# Substitutions in a Nanobody Against a Family 19 Glycoside Hydrolase Domain

The target is a glycoside hydrolase family 19 catalytic domain-containing protein from Cyanophyceae.

Target sequence: MGKTDHGRGPIELSWNYNYGQVGEALGVDLLANPDLVKLDGAIAFQTALWFWMTPQTPKPSCHAVMTGGWMPSPDDVSKGRAPGFGMTINIINGGLECSIPTNDKVRDRVGFYERFTQMLGVSMGENVYCDRMAHY

Starting binder, a nanobody, with residues counted sequentially along the chain: QVQLQESGGGLVQAGGSLRLSCAASGSLSNLYQVGWYRQAPGKEREFVAGIASDGITSYADSVKGRFTISRDNDTVYLQMNSLKPEDTAVYYCAALPRYYRRGSGVTLYWGQGTQVTVSS

Predicted starting complex, target first:
Amino acid sequence: MGKTDHGRGPIELSWNYNYGQVGEALGVDLLANPDLVKLDGAIAFQTALWFWMTPQTPKPSCHAVMTGGWMPSPDDVSKGRAPGFGMTINIINGGLECSIPTNDKVRDRVGFYERFTQMLGVSMGENVYCDRMAHY
Amino acid sequence: QVQLQESGGGLVQAGGSLRLSCAASGSLSNLYQVGWYRQAPGKEREFVAGIASDGITSYADSVKGRFTISRDNDTVYLQMNSLKPEDTAVYYCAALPRYYRRGSGVTLYWGQGTQVTVSS
């Protein structure tokens, strides 16, 4: 029983499904109270962490992708999918941002990634973009 | 460029143990991940376990607590304990290279496979 006043397309349906999973994991009823994600900073942050850490078949978690916990299948390899920041973009929002020429939103994501890896003194690694990988 | 050779397969009774080995003919430092997949007759190849170059491991749910992946120099091991008949499959070592050219495609290197048969 989620709120649907923001639209009824595939994106809204995905939100309702995800809100149910996140709400169950956090012990809050996000289907009945979806606005808590916007209004409560702790819930907003915990929601983002949950998405990063939680695989949703056929997608691995972003955490597994970046830490070496995911090994691509032969099907993934044929689709240009490999560990790296670009794969995390594909997991999060690939339908809008991957398999197309790199857009401003992807450049913003990579820009933040570059700045933070510089601050931490670590390499950005390989496969930072997703323009040549099949989206989910 | 990297060649993978599995060994250690065989016939074992249910409840028994086997240790598989995957020897790489190149340096493991050039590989991002090495892991094991298995393929039972009539089924698709499925992930079993993997180990990244920094030592982080991952396991399929069906083998957690029973299988342990480890690495020593240029060899990756899969210790398989408490084996069940459903573990019967050809086990393949697979490796993902650390570096690949953008736009050239990703590839996995595969071994030839080693048969594991668990009798009831």

The structures described here are computer models, and every gain, loss or tie between designs is likewise a computational estimate, not a measurement.

1. The first candidate carries S58Y, in CDR2 of the binder. Its predicted grip on the target is looser than before. In the starting design, which serves as the incumbent, the binder's Ser58 sits against the target's Gly69. The model does not settle on a placement for Tyr58, so its new contacts cannot be described. Size is a likely reason: serine is small enough to lie close to a glycine, and tyrosine is far bulkier. The incumbent stays.

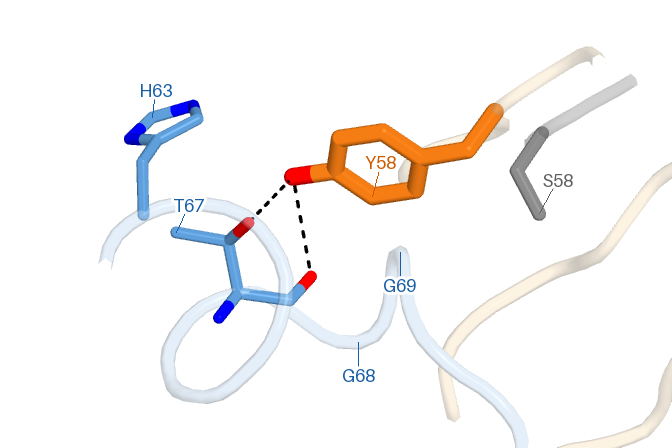
Close-up of S58Y, with the old side chain in gray, the new one in orange and target residues, including Gly68 and Gly69, in blue. Throughout, dashed lines are the polar contacts of just the one model drawn; a bond that most other predictions lack is treated as absent in the text.

2. This candidate combines Y32L in CDR1 with V106F in CDR3. Set against the incumbent, the pair is predicted to be worse. Tyr32 of the binder packs on the target's Pro83, and Val106 packs on Val77 and Ala82. Neither replacement gets a trustworthy position in the model. Phenylalanine may be too large for the space valine fills, but the two substitutions arrive together, so neither can be singled out. The incumbent stays.

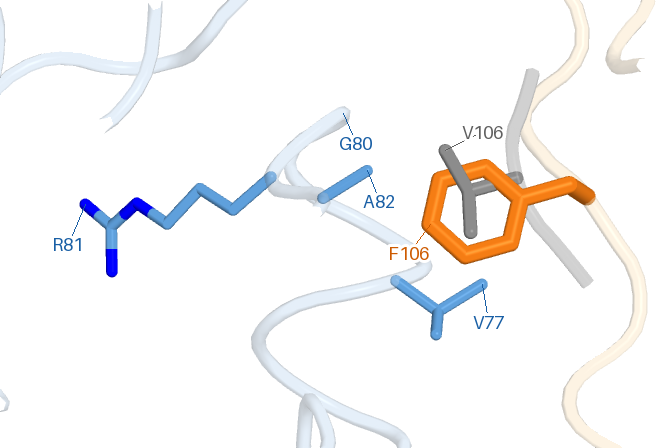
Close-up of V106F, shown with target residues Val77, Gly80, Arg81 and Ala82.

3. Here S58N in CDR2 is paired with G103D in CDR3. Predicted affinity for the target is maintained, with no clear change either way. Asn58 still packs on the target's Gly69, and its side chain adds a hydrogen bond to that residue's backbone. Asp103, like Gly103 before it, only skirts the target's Arg132. The extra hydrogen bond is probably worth little here, or is offset elsewhere. With no gain, the incumbent stays.

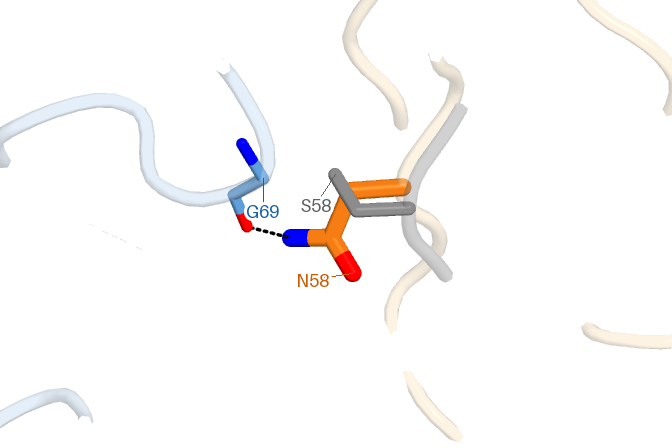
Close-up of S58N, shown with target residue Gly69.

4. The next candidate carries Y32V, in CDR1. Its grip on the target is predicted to be looser than the incumbent's. Tyr32 rests on the target's Pro83, whereas Val32 has no reliable modelled position. Valine is much shorter than tyrosine and may not reach Pro83 as well. The incumbent stays.

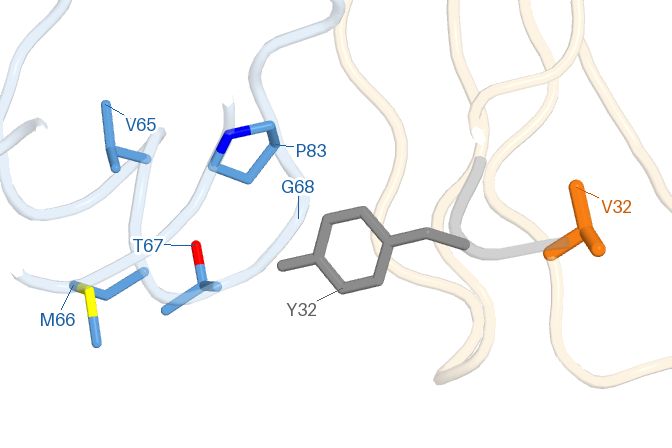
Close-up of Y32V, shown with target residues including Thr67, Gly68 and Pro83.

5. The substitution is L96I, in CDR3. Compared with the incumbent, the candidate is predicted to be worse. Leu96 packs on the target's Pro72 and Pro83, and the model leaves the placement of Ile96 uncertain. Leucine and isoleucine are alike in size and polarity, so the likeliest difference is shape: isoleucine carries its branch closer to the backbone. The incumbent stays.

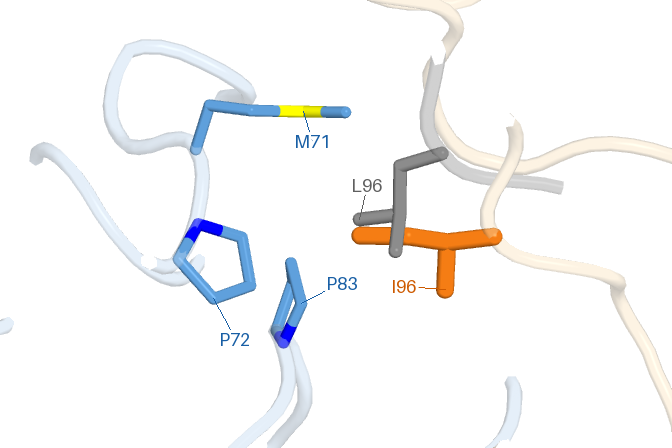
Close-up of L96I, shown with target residues Met71, Pro72 and Pro83.

6. This candidate carries L108S, also in CDR3. Its predicted affinity for the target worsens. Leu108 packs on the target's Val77, a contact between two nonpolar side chains. Ser108 cannot be placed with confidence. Serine is smaller and polar, so it probably offers Val77 a poorer surface. The incumbent stays.

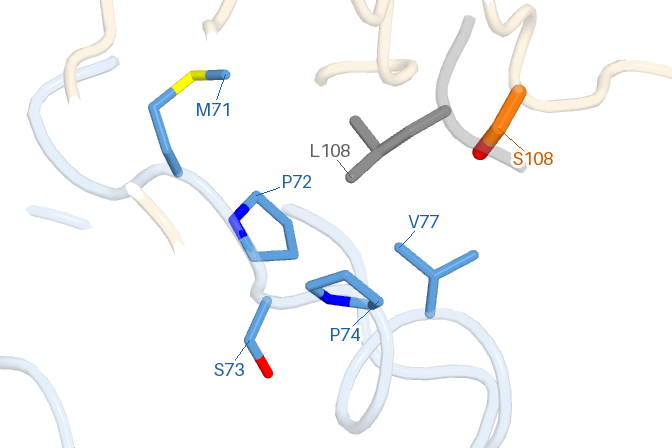
Close-up of L108S, shown with target residues including Pro74 and Val77.

7. Two CDR positions change together: V34F in CDR1 and L108F in CDR3. The variant's predicted grip on the target is looser than before. Val34 just grazes the target's Met71, while Leu108 packs on Val77. Neither phenylalanine has a dependable pose. Both replacements stay nonpolar but are larger, so crowding is a plausible cause, though the pair does not show at which position. The incumbent stays.

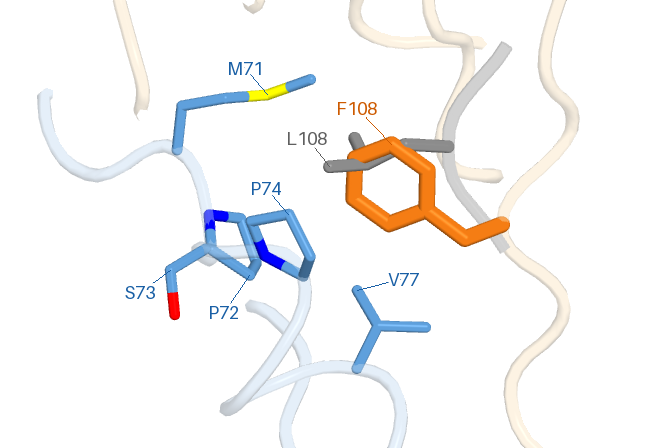
Close-up of L108F, shown with target residues including Pro74 and Val77.

8. This candidate pairs I56T in CDR2 with V106P in CDR3. Against the incumbent it is predicted to be better, so both substitutions are carried forward. Ile56 packed on the target's Thr67; the side chain of Thr56 instead hydrogen-bonds to the backbone of Thr67 and packs on Gly68. Pro106 keeps valine's contacts with Val77 and Ala82 and adds Gly80. Elsewhere, the binder's Gln33 gains a hydrogen bond to the backbone of Met71. A compact, nonpolar proline seems to suit the Val77 and Ala82 surface, but the credit is shared by the pair.

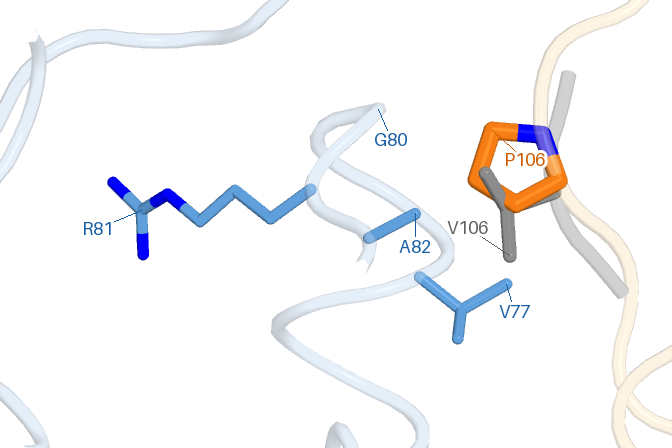
Close-up of V106P, shown with target residues Val77, Gly80, Arg81 and Ala82.

9. On the new incumbent, the substitution is Y99P, in CDR3. Predicted affinity for the target worsens by a large margin. Tyr99 packs on the target's Glu126, and Pro99 has no pose worth interpreting. Proline lacks tyrosine's large aromatic side chain, which probably costs the contact with Glu126. The incumbent stays.

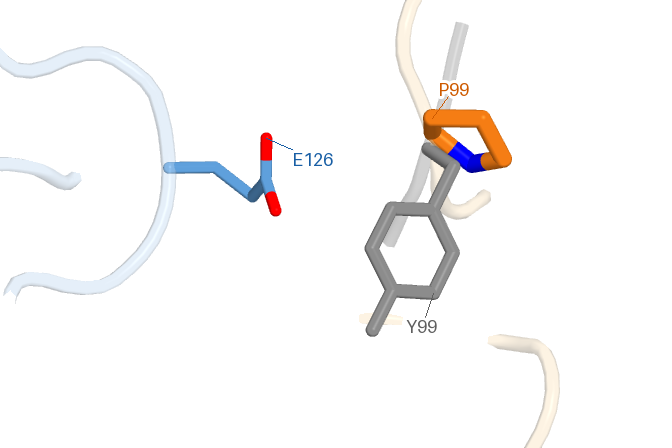
Close-up of Y99P laid onto the earlier design's pose, shown with target residue Glu126.

10. Y32L returns in CDR1, this time alone and on the current incumbent. Its grip on the target is predicted to be tighter than before, and the substitution is carried forward. The local contacts do not explain this: Tyr32 packed on the target's Pro83, while Leu32 merely brushes Pro83 and Asn127. Gln33 also loses its hydrogen bond to the backbone of Met71. The visible gain is farther off, where the binder's Arg98 now packs on Glu126, a pairing of opposite charges that may account for the improvement. In candidate 2 the same leucine came with V106F on a different background, so that loss need not be leucine's doing.

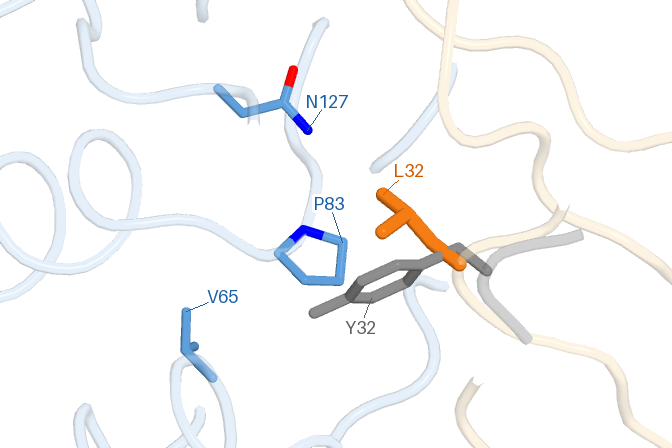
Close-up of Y32L, shown with target residues Val65, Pro83 and Asn127.

11. This candidate carries P106M, in CDR3. Measured against the incumbent in the model, it is far worse. Pro106 packs on the target's Val77, Gly80 and Ala82, and Met106 has no settled position there. Both residues are nonpolar, so polarity is not the issue; methionine is longer and more flexible, and probably fits this spot less neatly. The incumbent stays.

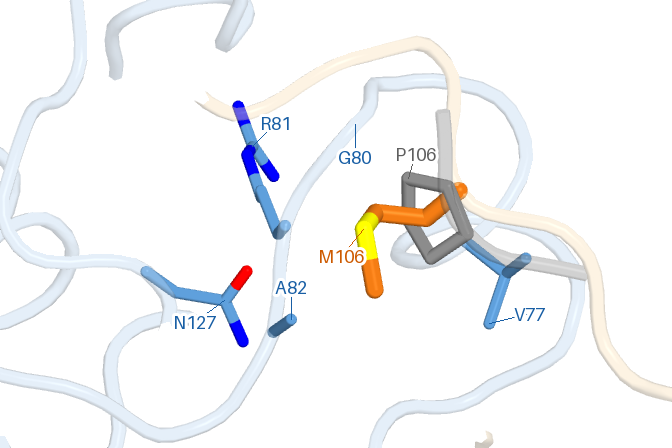
Close-up of P106M, shown with target residues including Val77, Gly80 and Ala82.

12. A94Y and P106Q, both in CDR3, come together. The predicted affinity drops sharply. Ala94 lies at the margin of the target's Met71, and Pro106 packs on Val77, Gly80 and Ala82. The model places neither new side chain reliably. Glutamine sets a polar group against a largely nonpolar surface, which is a likely handicap, but tyrosine is also much larger than alanine and the two effects cannot be separated. The incumbent stays.

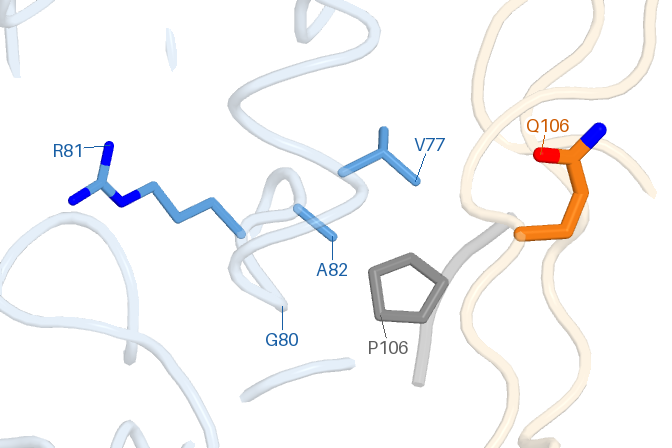
Close-up of P106Q laid onto the earlier design's pose, shown with target residues Val77, Gly80, Arg81 and Ala82.

13. The candidate joins G35R in CDR1 to Y99F in CDR3. Its predicted grip on the target is much looser than before. Gly35 has only a marginal contact with the target's Met71, and Tyr99 packs on Glu126. Both replacements lack a confident placement. Arginine puts a long, charged side chain where there was none, so it is the more obvious suspect, but phenylalanine's missing hydroxyl could contribute too. The incumbent stays.

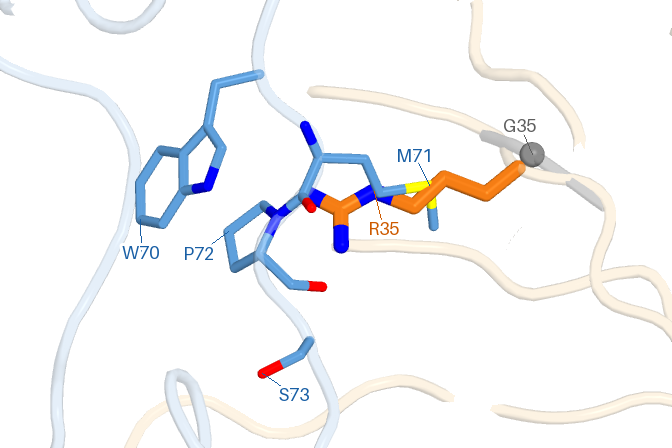
Close-up of G35R laid onto the earlier design's pose, shown with target residues including Trp70, Met71 and Pro72.

14. Two neighboring parts of CDR3 change here, with R98G and Y100F. Against the incumbent, the pair is predicted to be worse. Phe100 packs on the target's Ala82 and Asn127, which Tyr100 scarcely reached. On the other side, Gly98 keeps only a trace of Arg98's contact with Glu126, and the binder's Tyr99 loses its own contact with that residue. Losing a positive charge beside Glu126 probably outweighs the better packing at position 100, though the pair does not prove it. The incumbent stays.

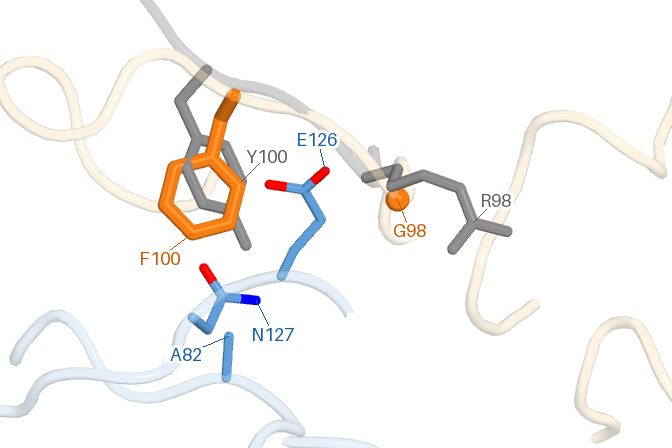
Close-up of Y100F and R98G, shown with target residues Ala82, Glu126 and Asn127.

15. Y99R and P106V, both in CDR3, are tried together. Predicted affinity for the target worsens greatly. Tyr99 packs on Glu126, and Pro106 on Val77, Gly80 and Ala82; neither substitute is placed with any certainty. Arginine has the opposite charge to Glu126, yet that does not rescue the pair, so charge alone probably cannot stand in for what is lost. The share owed to each position is unknown. The incumbent stays.

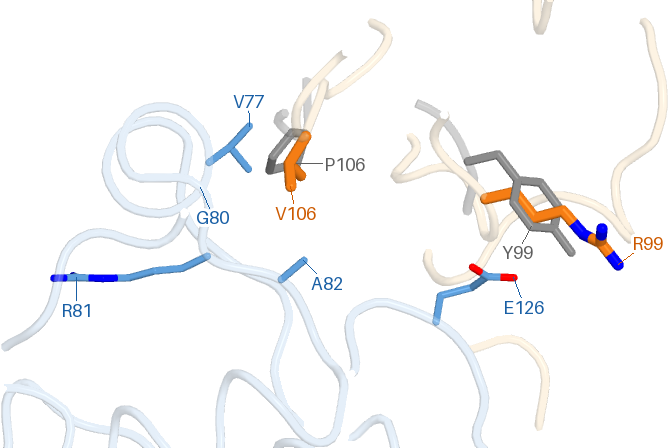
Close-up of P106V and Y99R, shown with target residues including Val77, Ala82 and Glu126.

16. The substitution is T56V, in CDR2. The variant's grip on the target is predicted to be no tighter or looser than before. Val56 still packs on the target's Gly68 but gives up threonine's hydrogen bond to the backbone of Thr67. Farther away, Arg98 loses its contact with Glu126, while Arg102 no longer sits near the like-charged Arg132 of the target. A lost attraction and a relieved repulsion may roughly cancel. The incumbent stays.

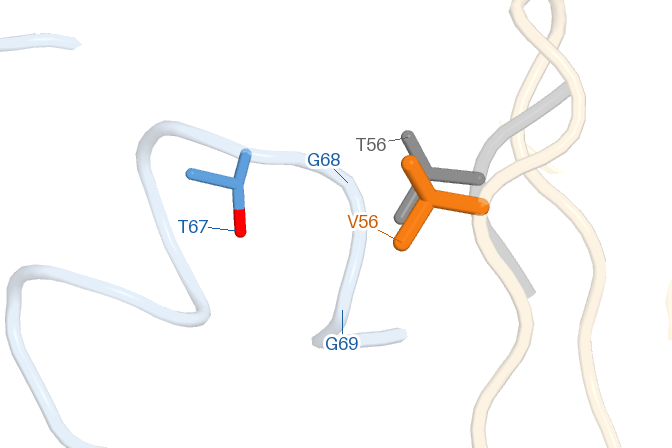
Close-up of T56V, shown with target residues Thr67, Gly68 and Gly69.

17. T56I in CDR2 and P106V in CDR3 put back the starting residues at both positions, with Leu32 kept. Compared with the incumbent, the candidate is predicted to be far worse. Thr56 hydrogen-bonds to the backbone of Thr67 and packs on Thr67 and Gly68; Pro106 packs on Val77, Gly80 and Ala82. Neither restored side chain has a clear pose. Since T56V alone made little difference, losing the proline may matter more, but isoleucine is larger than valine and the question stays open. The incumbent stays.

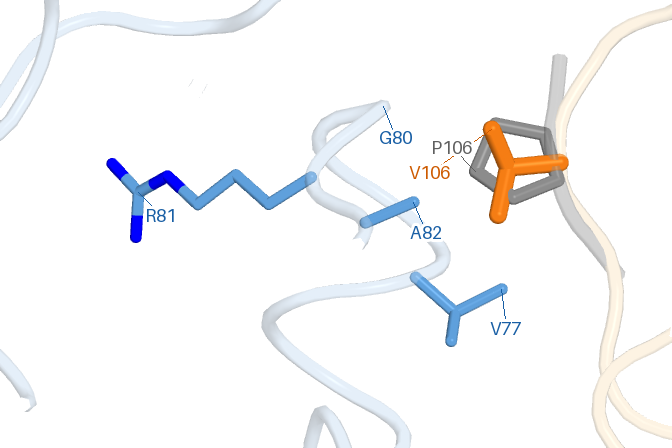
Close-up of P106V, shown with target residues Val77, Gly80, Arg81 and Ala82.

18. This candidate combines D54N in CDR2 with G103T in CDR3. Predicted affinity for the target improves, and both substitutions are carried forward. Asp54 hardly met the target's Thr67, whereas the side chain of Asn54 hydrogen-bonds to its backbone. Thr103, like Gly103, stays at the fringe of Arg132. Arg98 also forms a salt bridge with Glu126. The new hydrogen bond makes asparagine the likelier contributor, but neither substitution is tested alone.

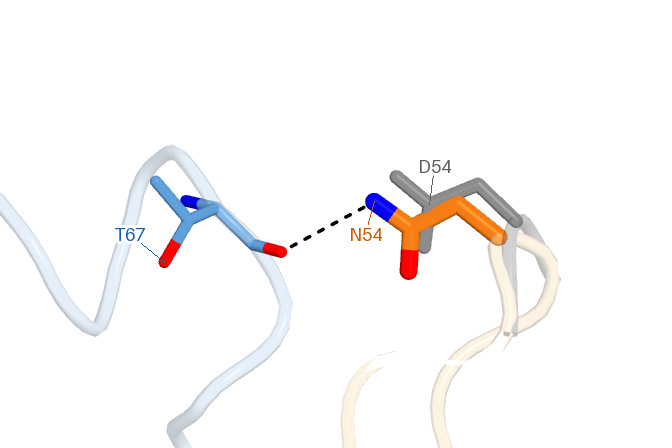
Close-up of D54N, shown with target residue Thr67.

The last candidate is the overall best. It differs from the starting design by Y32L, D54N, I56T, G103T and V106P, and is predicted to bind far better than that design.

Final binder: QVQLQESGGGLVQAGGSLRLSCAASGSLSNLLQVGWYRQAPGKEREFVAGIASNGTTSYADSVKGRFTISRDNDTVYLQMNSLKPEDTAVYYCAALPRYYRRTSGPTLYWGQGTQVTVSS

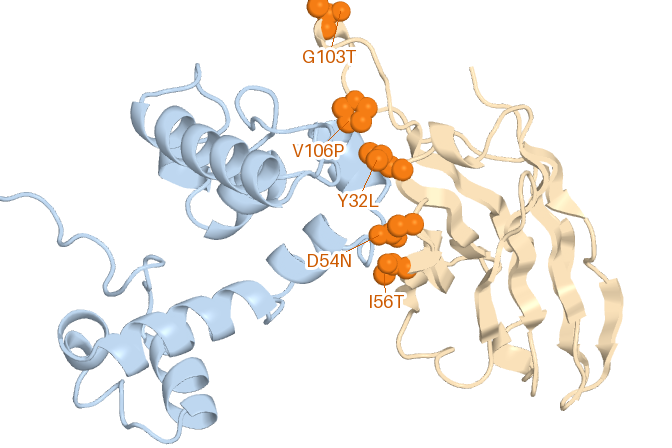
The whole final complex, with the target in pale blue, the binder in pale orange and the side chains that differ from the start as orange spheres.

What does this target want from a binder? Around its Val77, Gly80 and Ala82, the predictions favor a compact, nonpolar residue at binder position 106. Proline is the best found; methionine alone is far worse, and glutamine, valine and phenylalanine appear only in losing pairs. Nearby, leucine is favored at 108 against Val77 and at 96 against Pro72 and Pro83, where even isoleucine falls short. At 32, leucine is favored over tyrosine in the improved background, while valine loses in the original one.

The target's Glu126 favors a tyrosine at 99 with an arginine at 98. Proline at 99 is strongly disfavored, and no other replacement there appears in a winning design. Removing the arginine belongs to a losing pair.

Along Thr67 to Gly69, the predictions favor small or modest side chains in CDR2, especially ones that can hydrogen-bond to the target's backbone: asparagine at 54, threonine at 56 and serine at 58. The bond at 56 seems dispensable, since valine does about as well, and asparagine at 58 brings no clear gain. Tyrosine at 58 is best avoided.

The binder's Gln33, Tyr37, Phe47 and Trp110 also support the modelled interface, through contacts around Gly68 to Pro74. They are never varied, so keeping them is the cautious choice. Bulky additions near Met71, at 34, 35 or 94, occur only in losing pairs and look risky. One loose end remains: the binder's Arg102 sits near the target's Arg132, a like-charge pairing that a future design might relieve.